# Designing a nanobody against the phenylalanine--tRNA ligase beta subunit

How does a binder cover an oily patch that is hemmed in by charges? This site on the phenylalanine--tRNA ligase beta subunit from Weeksellaceae lies mostly on beta strands, where phenylalanine, leucine and valine sit among aspartates and arginines. Burying the hydrophobic side chains also takes water away from their polar neighbors, which then need new partners.

The target sequence: MQRSNLNWRSSYVLEMPLKFKDIPKFNKIRRDLALLIDKNINYQDLYQTAKKNKSPFIKDINLFDVYEGKNLPEGKKSYAMSFELLNEEKTLEEKEISEVMDSLIKAFQKEYNAELRS

The starting nanobody (VHH): QVQLVESGGGSVQAGGSLRLSCAASGRTFSDYSFAWFRQAPGKERENVAVISRSGGTTYYAESVKGRFTISRDNAKNTVYLQMNSLKPEDTAVYYCAAREYEDYGLRKGGSGQYWGQGTQVTVSS

Predicted starting complex, target first:
């Protein structure tokens, strides 16, 4: 009859993550644009212009703020848009991010005469 | 700096109405614009409505325009989404988001943006 527990020990230490949020392989990068545009420009048009961008890195496009008021030039409004960028194969570099954002800004400028709000 | 708690979700028959609330706590409510987003299973999250800091400017997605109304009550630190004429396509988790207004060009993200945990809306036919 064995009275020693020297040869018997719990054979496992239960290591369970309580809640482990899935971590993407690489983190999304967020960049925001504050655009000054004509009041008649619809957000859906800006959204579609951004979706047509050839970059595979644009994953989310969101509108977070709107403003129409006396502090803006006549006939203008301001939209604040957020862009979430991701390369599923590697961490995006600042050069790549800048190229995407410049392409978006140029498209908005060309198609809508948009200005960056300063 | 701000915590957001959505409420008012639930199940409703098509054609019905629900009012979502987003209670904000923390720093000054009046410094934020607010947005409602929704996400259905297997779909991208989409903007539903946005309200400016003052409440004087709003935006609505085309799919909800005329049916949904965003509003804010600065005295109660609460944002609302009144949803009328609901359709099965409106079934989603609805999220409130808050952001300090920044009217300067291009910014790195990740600060000054806050999200609630979401509230489920289910519209049955």
């Amino acid at each position: 009859m064995q009275r020693s527990n020297l040869n018997w020990r719990s054979s496992y230490v239960l290591e369970m993550p309580l809640k482990f949020k899935d971590i993407p392989k690489f983190n999304k990068i967020r960049r925001d644009l504050a655009l000054l545009i004509d009041k008649n420009i619809n957000y859906q048009d800006l959204y579609q212009t951004a979706k047509k961008n050839k970059s595979p890195f644009i994953k989310d496009i969101n509108l977070f703020d709107v403003y129409e008021g006396k502090n803006l030039p006549e006939g203008k409004k301001s939209y604040a848009m957020s862009f979430e960028l991701l390369n599923e194969e590697k961490t995006l570099e600042e050069k790549e991010i800048s190229e995407v954002m410049d392409s978006l800004i140029k498209a908005f400028q060309k198609e809508y005469n948009a200005e960056l709000r300063s | 700096q701000v915590q957001l708690v959505e409420s008012g979700g639930g199940s409703v028959q098509a054609g019905g109405s629900l009012r979502l609330s987003c209670a904000a706590s923390g720093r000054t409510f009046s410094d934020y614009s607010f947005a409602w987003f929704r996400q259905a299973p297997g779909k991208e999250r989409e903007n539903v409505a946005v309200i400016s800091r003052s409440g004087g400017t709003t935006y609505y997605a085309e799919s909800v325009k005329g049916r949904f109304t965003i509003s804010r009550d600065n005295a109660k630190n609460t944002v609302y989404l009144q949803m009328n004429s609901l359709k099965p396509e409106d079934t989603a988790v609805y999220y409130c988001a808050a952001r300090e207004y920044e009217d300067y060009g291009l910014r790195k993200g990740g600060s000054g943006q806050y999200w609630g945990q979401g509230t489920q809306v289910t519209v049955s036919s």

Every structure and every change in binding described here comes from computer prediction, with no laboratory measurement. Residues are numbered sequentially along each chain, without an antibody numbering scheme. Each candidate makes substitutions in the running best, which at first is the starting nanobody.

1. What happens when R99W and K108L remove two positive charges from the binder's CDR3 loop? Arg99 lies against target Phe64 and forms a salt bridge with Asp32, but is close to the target's Arg30, while Lys108 rests on target Arg31. Predicted binding is greatly improved, and this candidate becomes the running best. Trp99 meets target Asn62 and Phe64, and Leu108 has no lasting contact. Target Phe64 trades binder Phe37, Gln113 and Trp115 for Val50 and Tyr101, and Tyr101 also gains a hydrogen bond to target Asp65. Aromatic packing and reduced charge repulsion may both contribute, though neither substitution is tested alone.

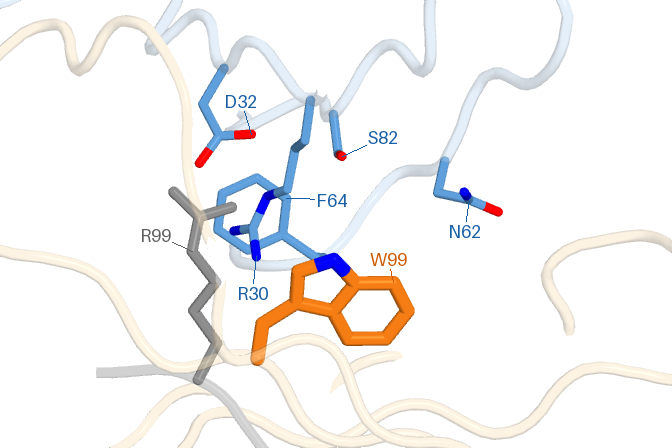
R99W near target Arg30, Asp32, Asn62 and Phe64, with the old side chain gray, the new one orange and target residues blue. The close-ups each come from a single predicted structure, whose polar contacts are dashed; some don't hold up in repeat predictions, and the text doesn't count them.

2. Is there room for G105W and G109D in CDR3? Gly105 only grazes target Arg117 and Ser118, and Gly109 has no regular partner. The candidate ranks far worse and is dropped. It cannot be placed reliably on the target, perhaps because the loop needs the backbone freedom of at least one of these glycines.

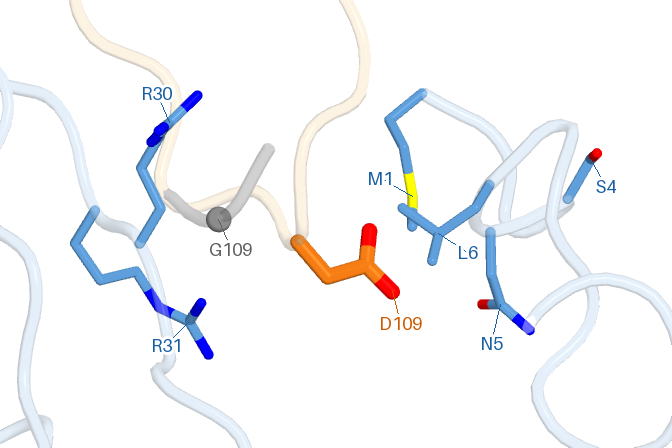
G109D, with target residues including Arg30 and Arg31.

3. How do E102D and S111W fare in the same loop? Glu102 makes no consistent contact, while Ser111 brushes target Arg3 and Arg30. Together they are computed to be strongly unfavorable, so the running best stands. The binding position becomes uncertain. Tryptophan may crowd the loop, but such sparse contacts explain little.

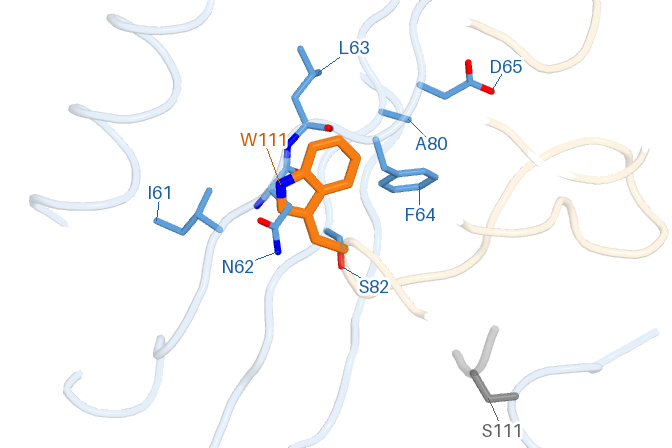
S111W overlaid on the earlier pose, with target Asn62, Leu63, Phe64 and Asp65.

4. What does Y101L do to the contact between CDR3 and the central target strand? Tyr101 lies against target Phe64 and Asp65 and hydrogen-bonds to the latter. Predicted binding is reduced, and tyrosine stays. Leu101 touches both residues but cannot make the hydrogen bond. Binder Tyr104 now bonds to Asp65 and reaches target Ala34, apparently without making up the loss. A ring tipped with a hydroxyl seems well matched to a phenylalanine beside an aspartate.

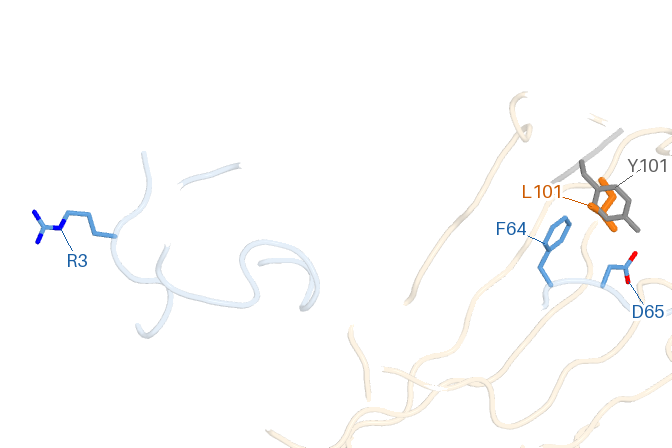
Y101L beside target Arg3, Phe64 and Asp65.

5. In CDR2, what comes of exchanging a ring for a branched chain with Y59I? Tyr59 rests against the target's helix residue Tyr43 and strand residue Leu63. The substitution is expected to hurt badly and is discarded. No dependable binding arrangement emerges, which suggests that hydrophobic character is insufficient without the ring's reach and flat face.

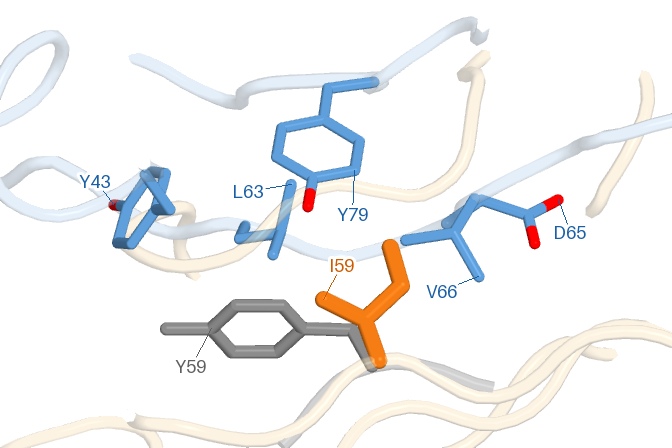
Y59I overlaid on the earlier pose, with target Tyr43, Leu63 and Val66.

6. What follows from reversing a CDR3 charge with R107D? Arg107 has no persistent contact with the target in the running best. Predicted binding is sharply reduced, so arginine is retained. The nanobody's placement is now doubtful, and direct contacts do not say why. An effect on loop shape is one possibility.

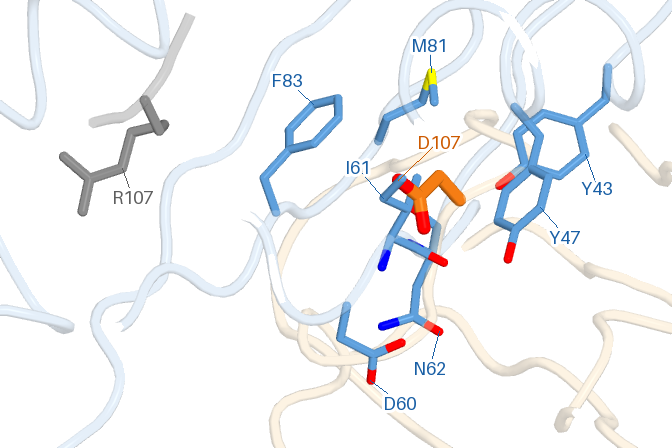
R107D overlaid on the earlier pose, with target Tyr43, Tyr47, Asp60 and Asn62.

7. How does the site respond to the added charges of S33K and G105E? Ser33, in CDR1, hydrogen-bonds to the backbone of target Phe64 and touches Asp65, while Gly105 skims target Arg117 and Ser118. This candidate ranks much worse and is set aside, with no trustworthy pose. Lysine may be too long for a position so near the target backbone, although losing the glycine could matter as much.

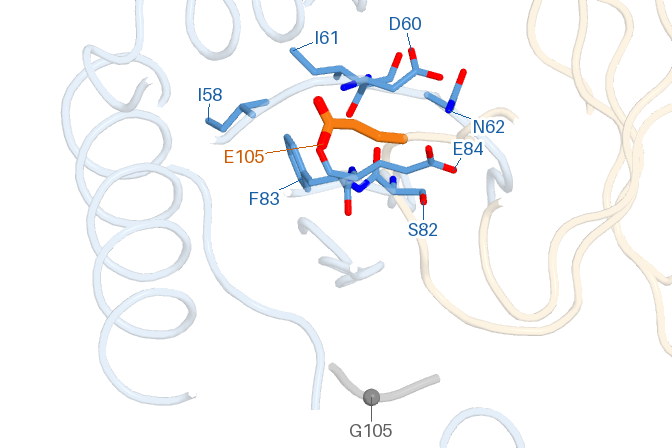
G105E overlaid on the earlier pose, with target Asp60, Asn62 and Glu84.

8. Where do Y59R and S111N lead? Tyr59 spans target Tyr43 and Leu63, and Ser111 lightly meets target Arg3 and Arg30. The pair is computed to be highly unfavorable and is not kept. The complex is too uncertain to read new contacts from. Since isoleucine alone also fares poorly at position 59, loss of the tyrosine is the likelier cause.

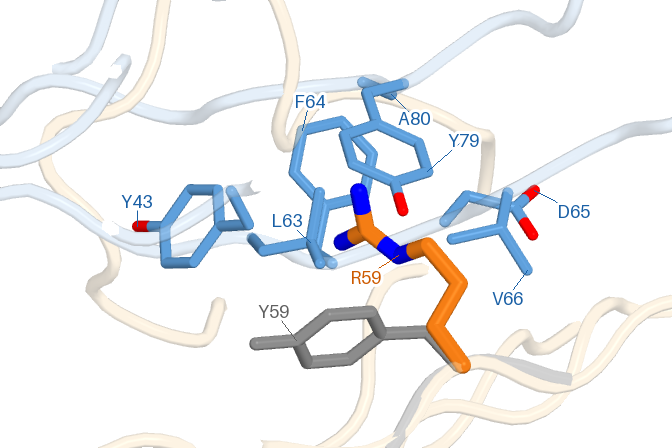
Y59R overlaid on the earlier pose, with target Tyr43, Leu63 and Val66.

9. What is the effect of replacing two arginines through R53S and R107K? Arg53, in CDR2, just reaches target Asp65, and Arg107 has no regular partner. Predicted binding is greatly reduced, leaving the running best in place. The binder finds no settled position even though lysine preserves the charge at 107. Arginine itself may matter there, or Arg53 may supply attraction to Asp65.

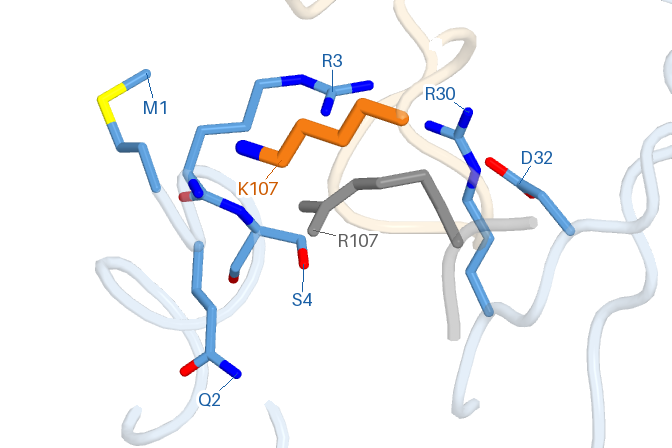
R107K overlaid on the earlier pose, with target Arg3, Arg30 and Asp32.

10. How does CDR3 take W99M together with G110Q? Trp99 covers target Asn62 and Phe64, while Gly110 grazes target Arg30. The candidate ranks far below the running best and is dropped. Its pose is unreliable. Flexible methionine may be a poor replacement for a broad ring, or glutamine may disturb the loop.

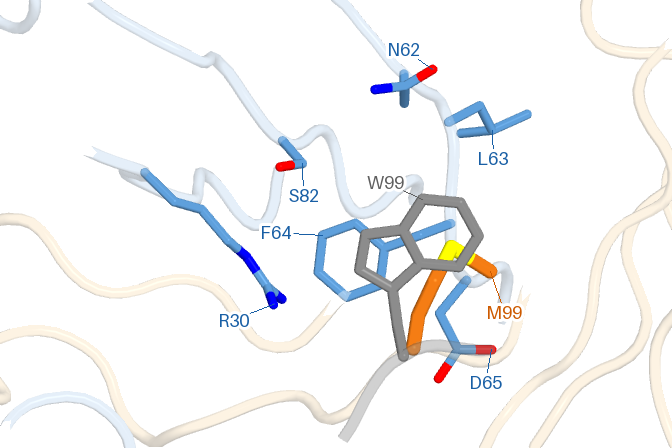
W99M overlaid on the earlier pose, with target Arg30, Asn62 and Phe64.

11. What about two beta-branched residues, Y101T and G105I? Tyr101 engages target Phe64 and Asp65, and Gly105 sits at the edge of target Arg117 and Ser118. These substitutions are expected to hurt considerably, and neither is carried forward. No clear binding mode remains. Threonine probably lacks the reach for tyrosine's contacts, and isoleucine may restrict the backbone as well.

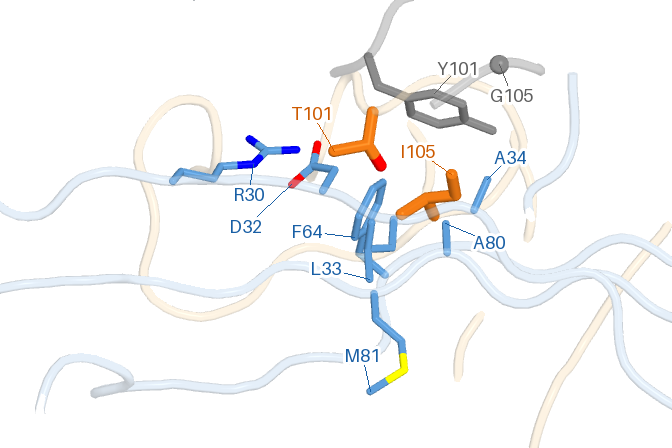
G105I and Y101T overlaid on the earlier pose, with target Asp32, Ala34 and Phe64.

12. Around target Asp65, what do S33A and Y101R bring? Ser33 and Tyr101 both touch that residue, with the serine hydrogen-bonding to the target's Phe64 backbone and the tyrosine to Asp65 itself. Predicted binding is much reduced, so both are retained. Arginine could in principle pair with the aspartate, but no credible complex appears. Removing a hydroxyl and an aromatic ring together may cost too much.

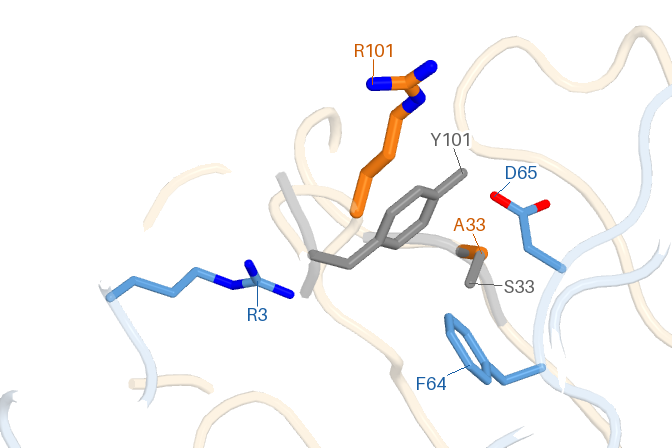
Y101R and S33A overlaid on the earlier pose, with target Arg3, Phe64 and Asp65.

13. What if E102Y and G105D move a negative charge along CDR3? Glu102 has no stable contact, and Gly105 only brushes target Arg117 and Ser118. The result is computed to be very unfavorable and is discarded, its placement unresolved. Every candidate that replaces Gly105 ranks far worse, which hints at a need for glycine, though each carries a second substitution.

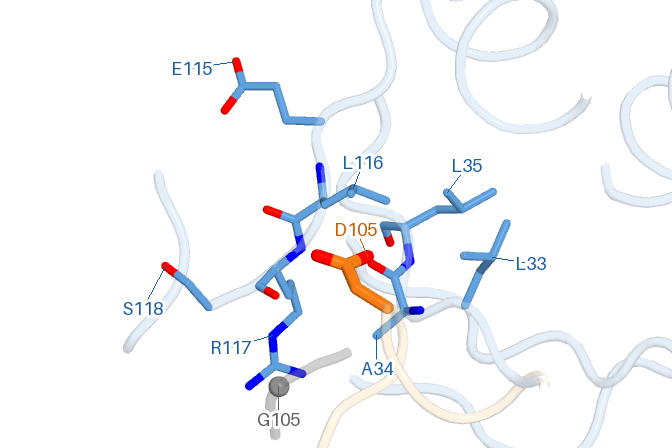
G105D overlaid on the earlier pose, with target Ala34, Arg117 and Ser118.

14. Next door, how does the more polar L106H compare? Leu106 makes only glancing contact with target Ala34 and Arg117. Predicted binding is improved, and this candidate becomes the running best. His106 has no lasting contact with the target, so the contacts do not explain the gain. Histidine may simply suit a position that the target leaves uncovered.

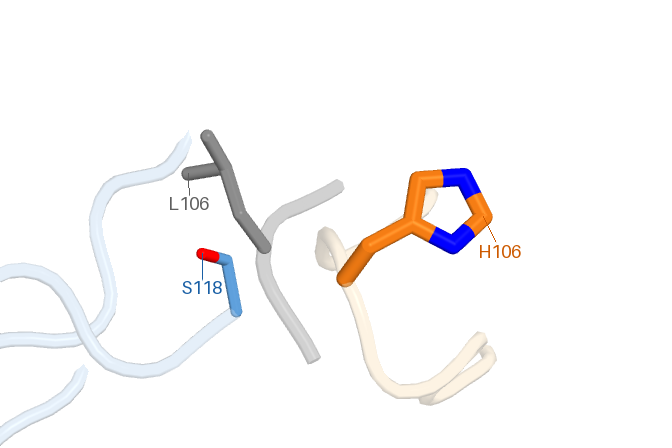
L106H near target Ser118, with the old binder overlaid on the new pose.

15. What do the small extensions D103E and G112S do in CDR3? Asp103 forms a salt bridge with target Arg117, and the Gly112 backbone hydrogen-bonds to target Arg30. Predicted binding is essentially unchanged, and the running best stays. Both interactions fade to light touches, and binder Val50 loses target Phe64. New contacts may compensate: binder Arg107, Ser111 and Gln113 now meet target Ser118, Asp32 and Arg30, respectively.

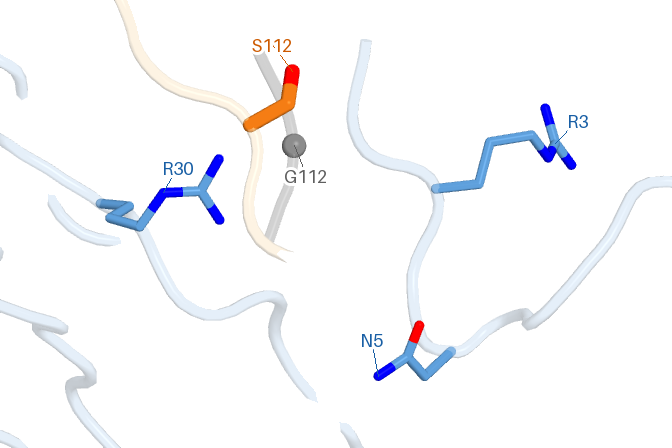
G112S beside target Arg3, Asn5 and Arg30.

16. How do the longer side chains of S52K and G110M fare? Ser52, in CDR2, skims target Asp65 and Val66, and Gly110 skims target Arg30 and Asp32. The candidate ranks far worse and is not kept. With its binding position in doubt, crowding at either small residue is only a guess.

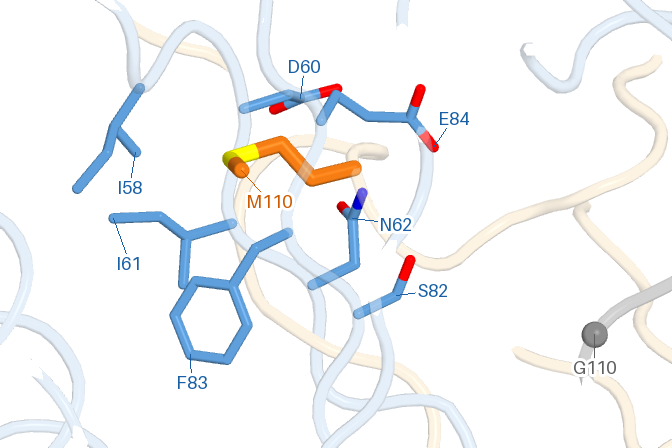
G110M overlaid on the earlier pose, with target Asp60, Asn62 and Glu84.

17. What results when S33T adds a methyl group in CDR1 and T57S removes one in CDR2? Ser33 bonds to the target's Phe64 backbone and touches Asp65, while Thr57 lies along target Val66, Tyr67 and Glu68. The pair is expected to help and joins the running best. Thr33 preserves serine's contacts, and Ser57 stays against Val66 and Tyr67 while hydrogen-bonding to the Glu68 backbone. The hydroxyls may now be better positioned, but neither substitution can be credited alone.

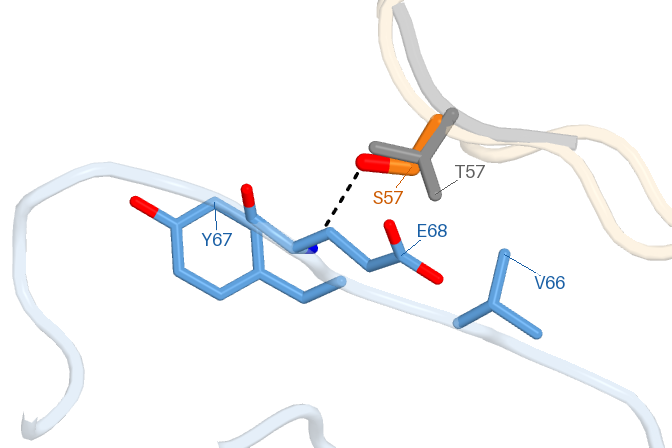
T57S beside target Val66, Tyr67 and Glu68.

18. How does CDR3 respond to Y104S with G112K? Tyr104 has no regular target partner, and Gly112 bonds through its backbone to target Arg30. The candidate ranks about the same, so the running best is retained. The pose shifts, neither new residue holds a contact, and binder Asn47 leaves target Tyr43. Binder Ser111 gains a hydrogen bond to target Asp32 and Gln113 settles against target Arg30, possibly balancing those losses.

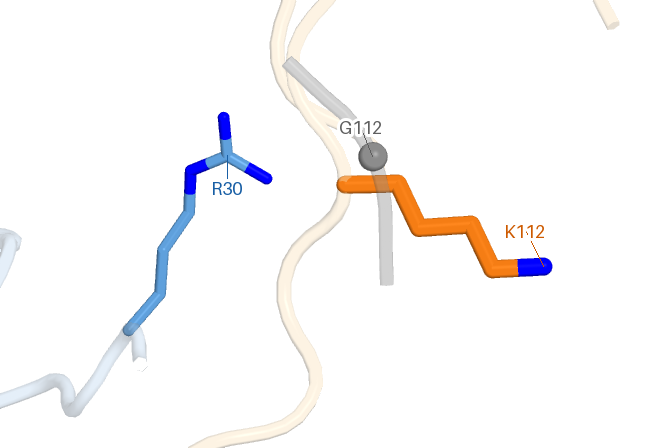
G112K beside target Arg30.

The best design overall is candidate 17, which carries S33T, T57S, R99W, L106H and K108L. It ranks far better than the starting nanobody, and its interface is predicted with confidence.

Its sequence: QVQLVESGGGSVQAGGSLRLSCAASGRTFSDYTFAWFRQAPGKERENVAVISRSGGSTYYAESVKGRFTISRDNAKNTVYLQMNSLKPEDTAVYYCAAWEYEDYGHRLGGSGQYWGQGTQVTVSS

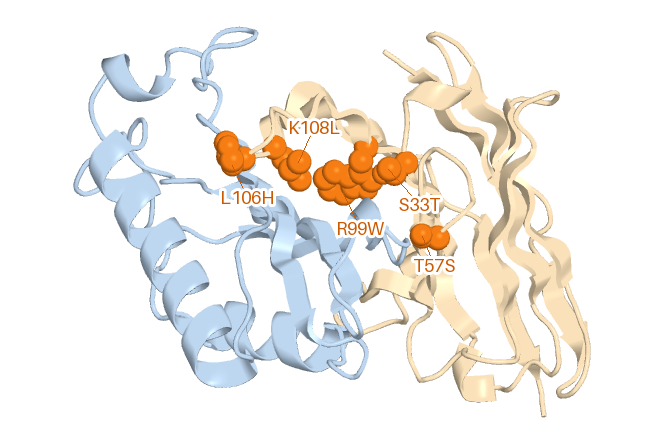
The whole final complex, with the target pale blue, the binder pale orange and side chains that differ from the start as orange spheres.

What, then, does this target want from a binder? The predictions favor aromatic side chains over its hydrophobic center: Trp99 against target Asn62 and Phe64, Tyr101 against Phe64 and Asp65, and Tyr59 against Tyr43 and Leu63. Single substitutions support the two tyrosines, whereas the evidence for Trp99 comes from pairs. Small hydroxyl-bearing residues at binder positions 33 and 57 hydrogen-bond to the target backbone, and histidine is preferred to leucine at 106.

The modelled interface also includes binder positions that are never varied. Val50 lies along target Leu63 to Val66, Asn47 bonds to the Leu63 backbone, and Glu44 and Arg45 form salt bridges with target Lys51 and Asp60, respectively. The polar contacts of binder Asp103 and Gly112 appear replaceable.

The predictions argue against removing the central rings or making binder Arg107 acidic. More tentatively, they disfavor placing positive charges beside target Arg30 and Arg31, putting lysine at binder position 33 or 52, and replacing the CDR3 glycines at 105, 109 and 110, even though those glycines make little contact with the target.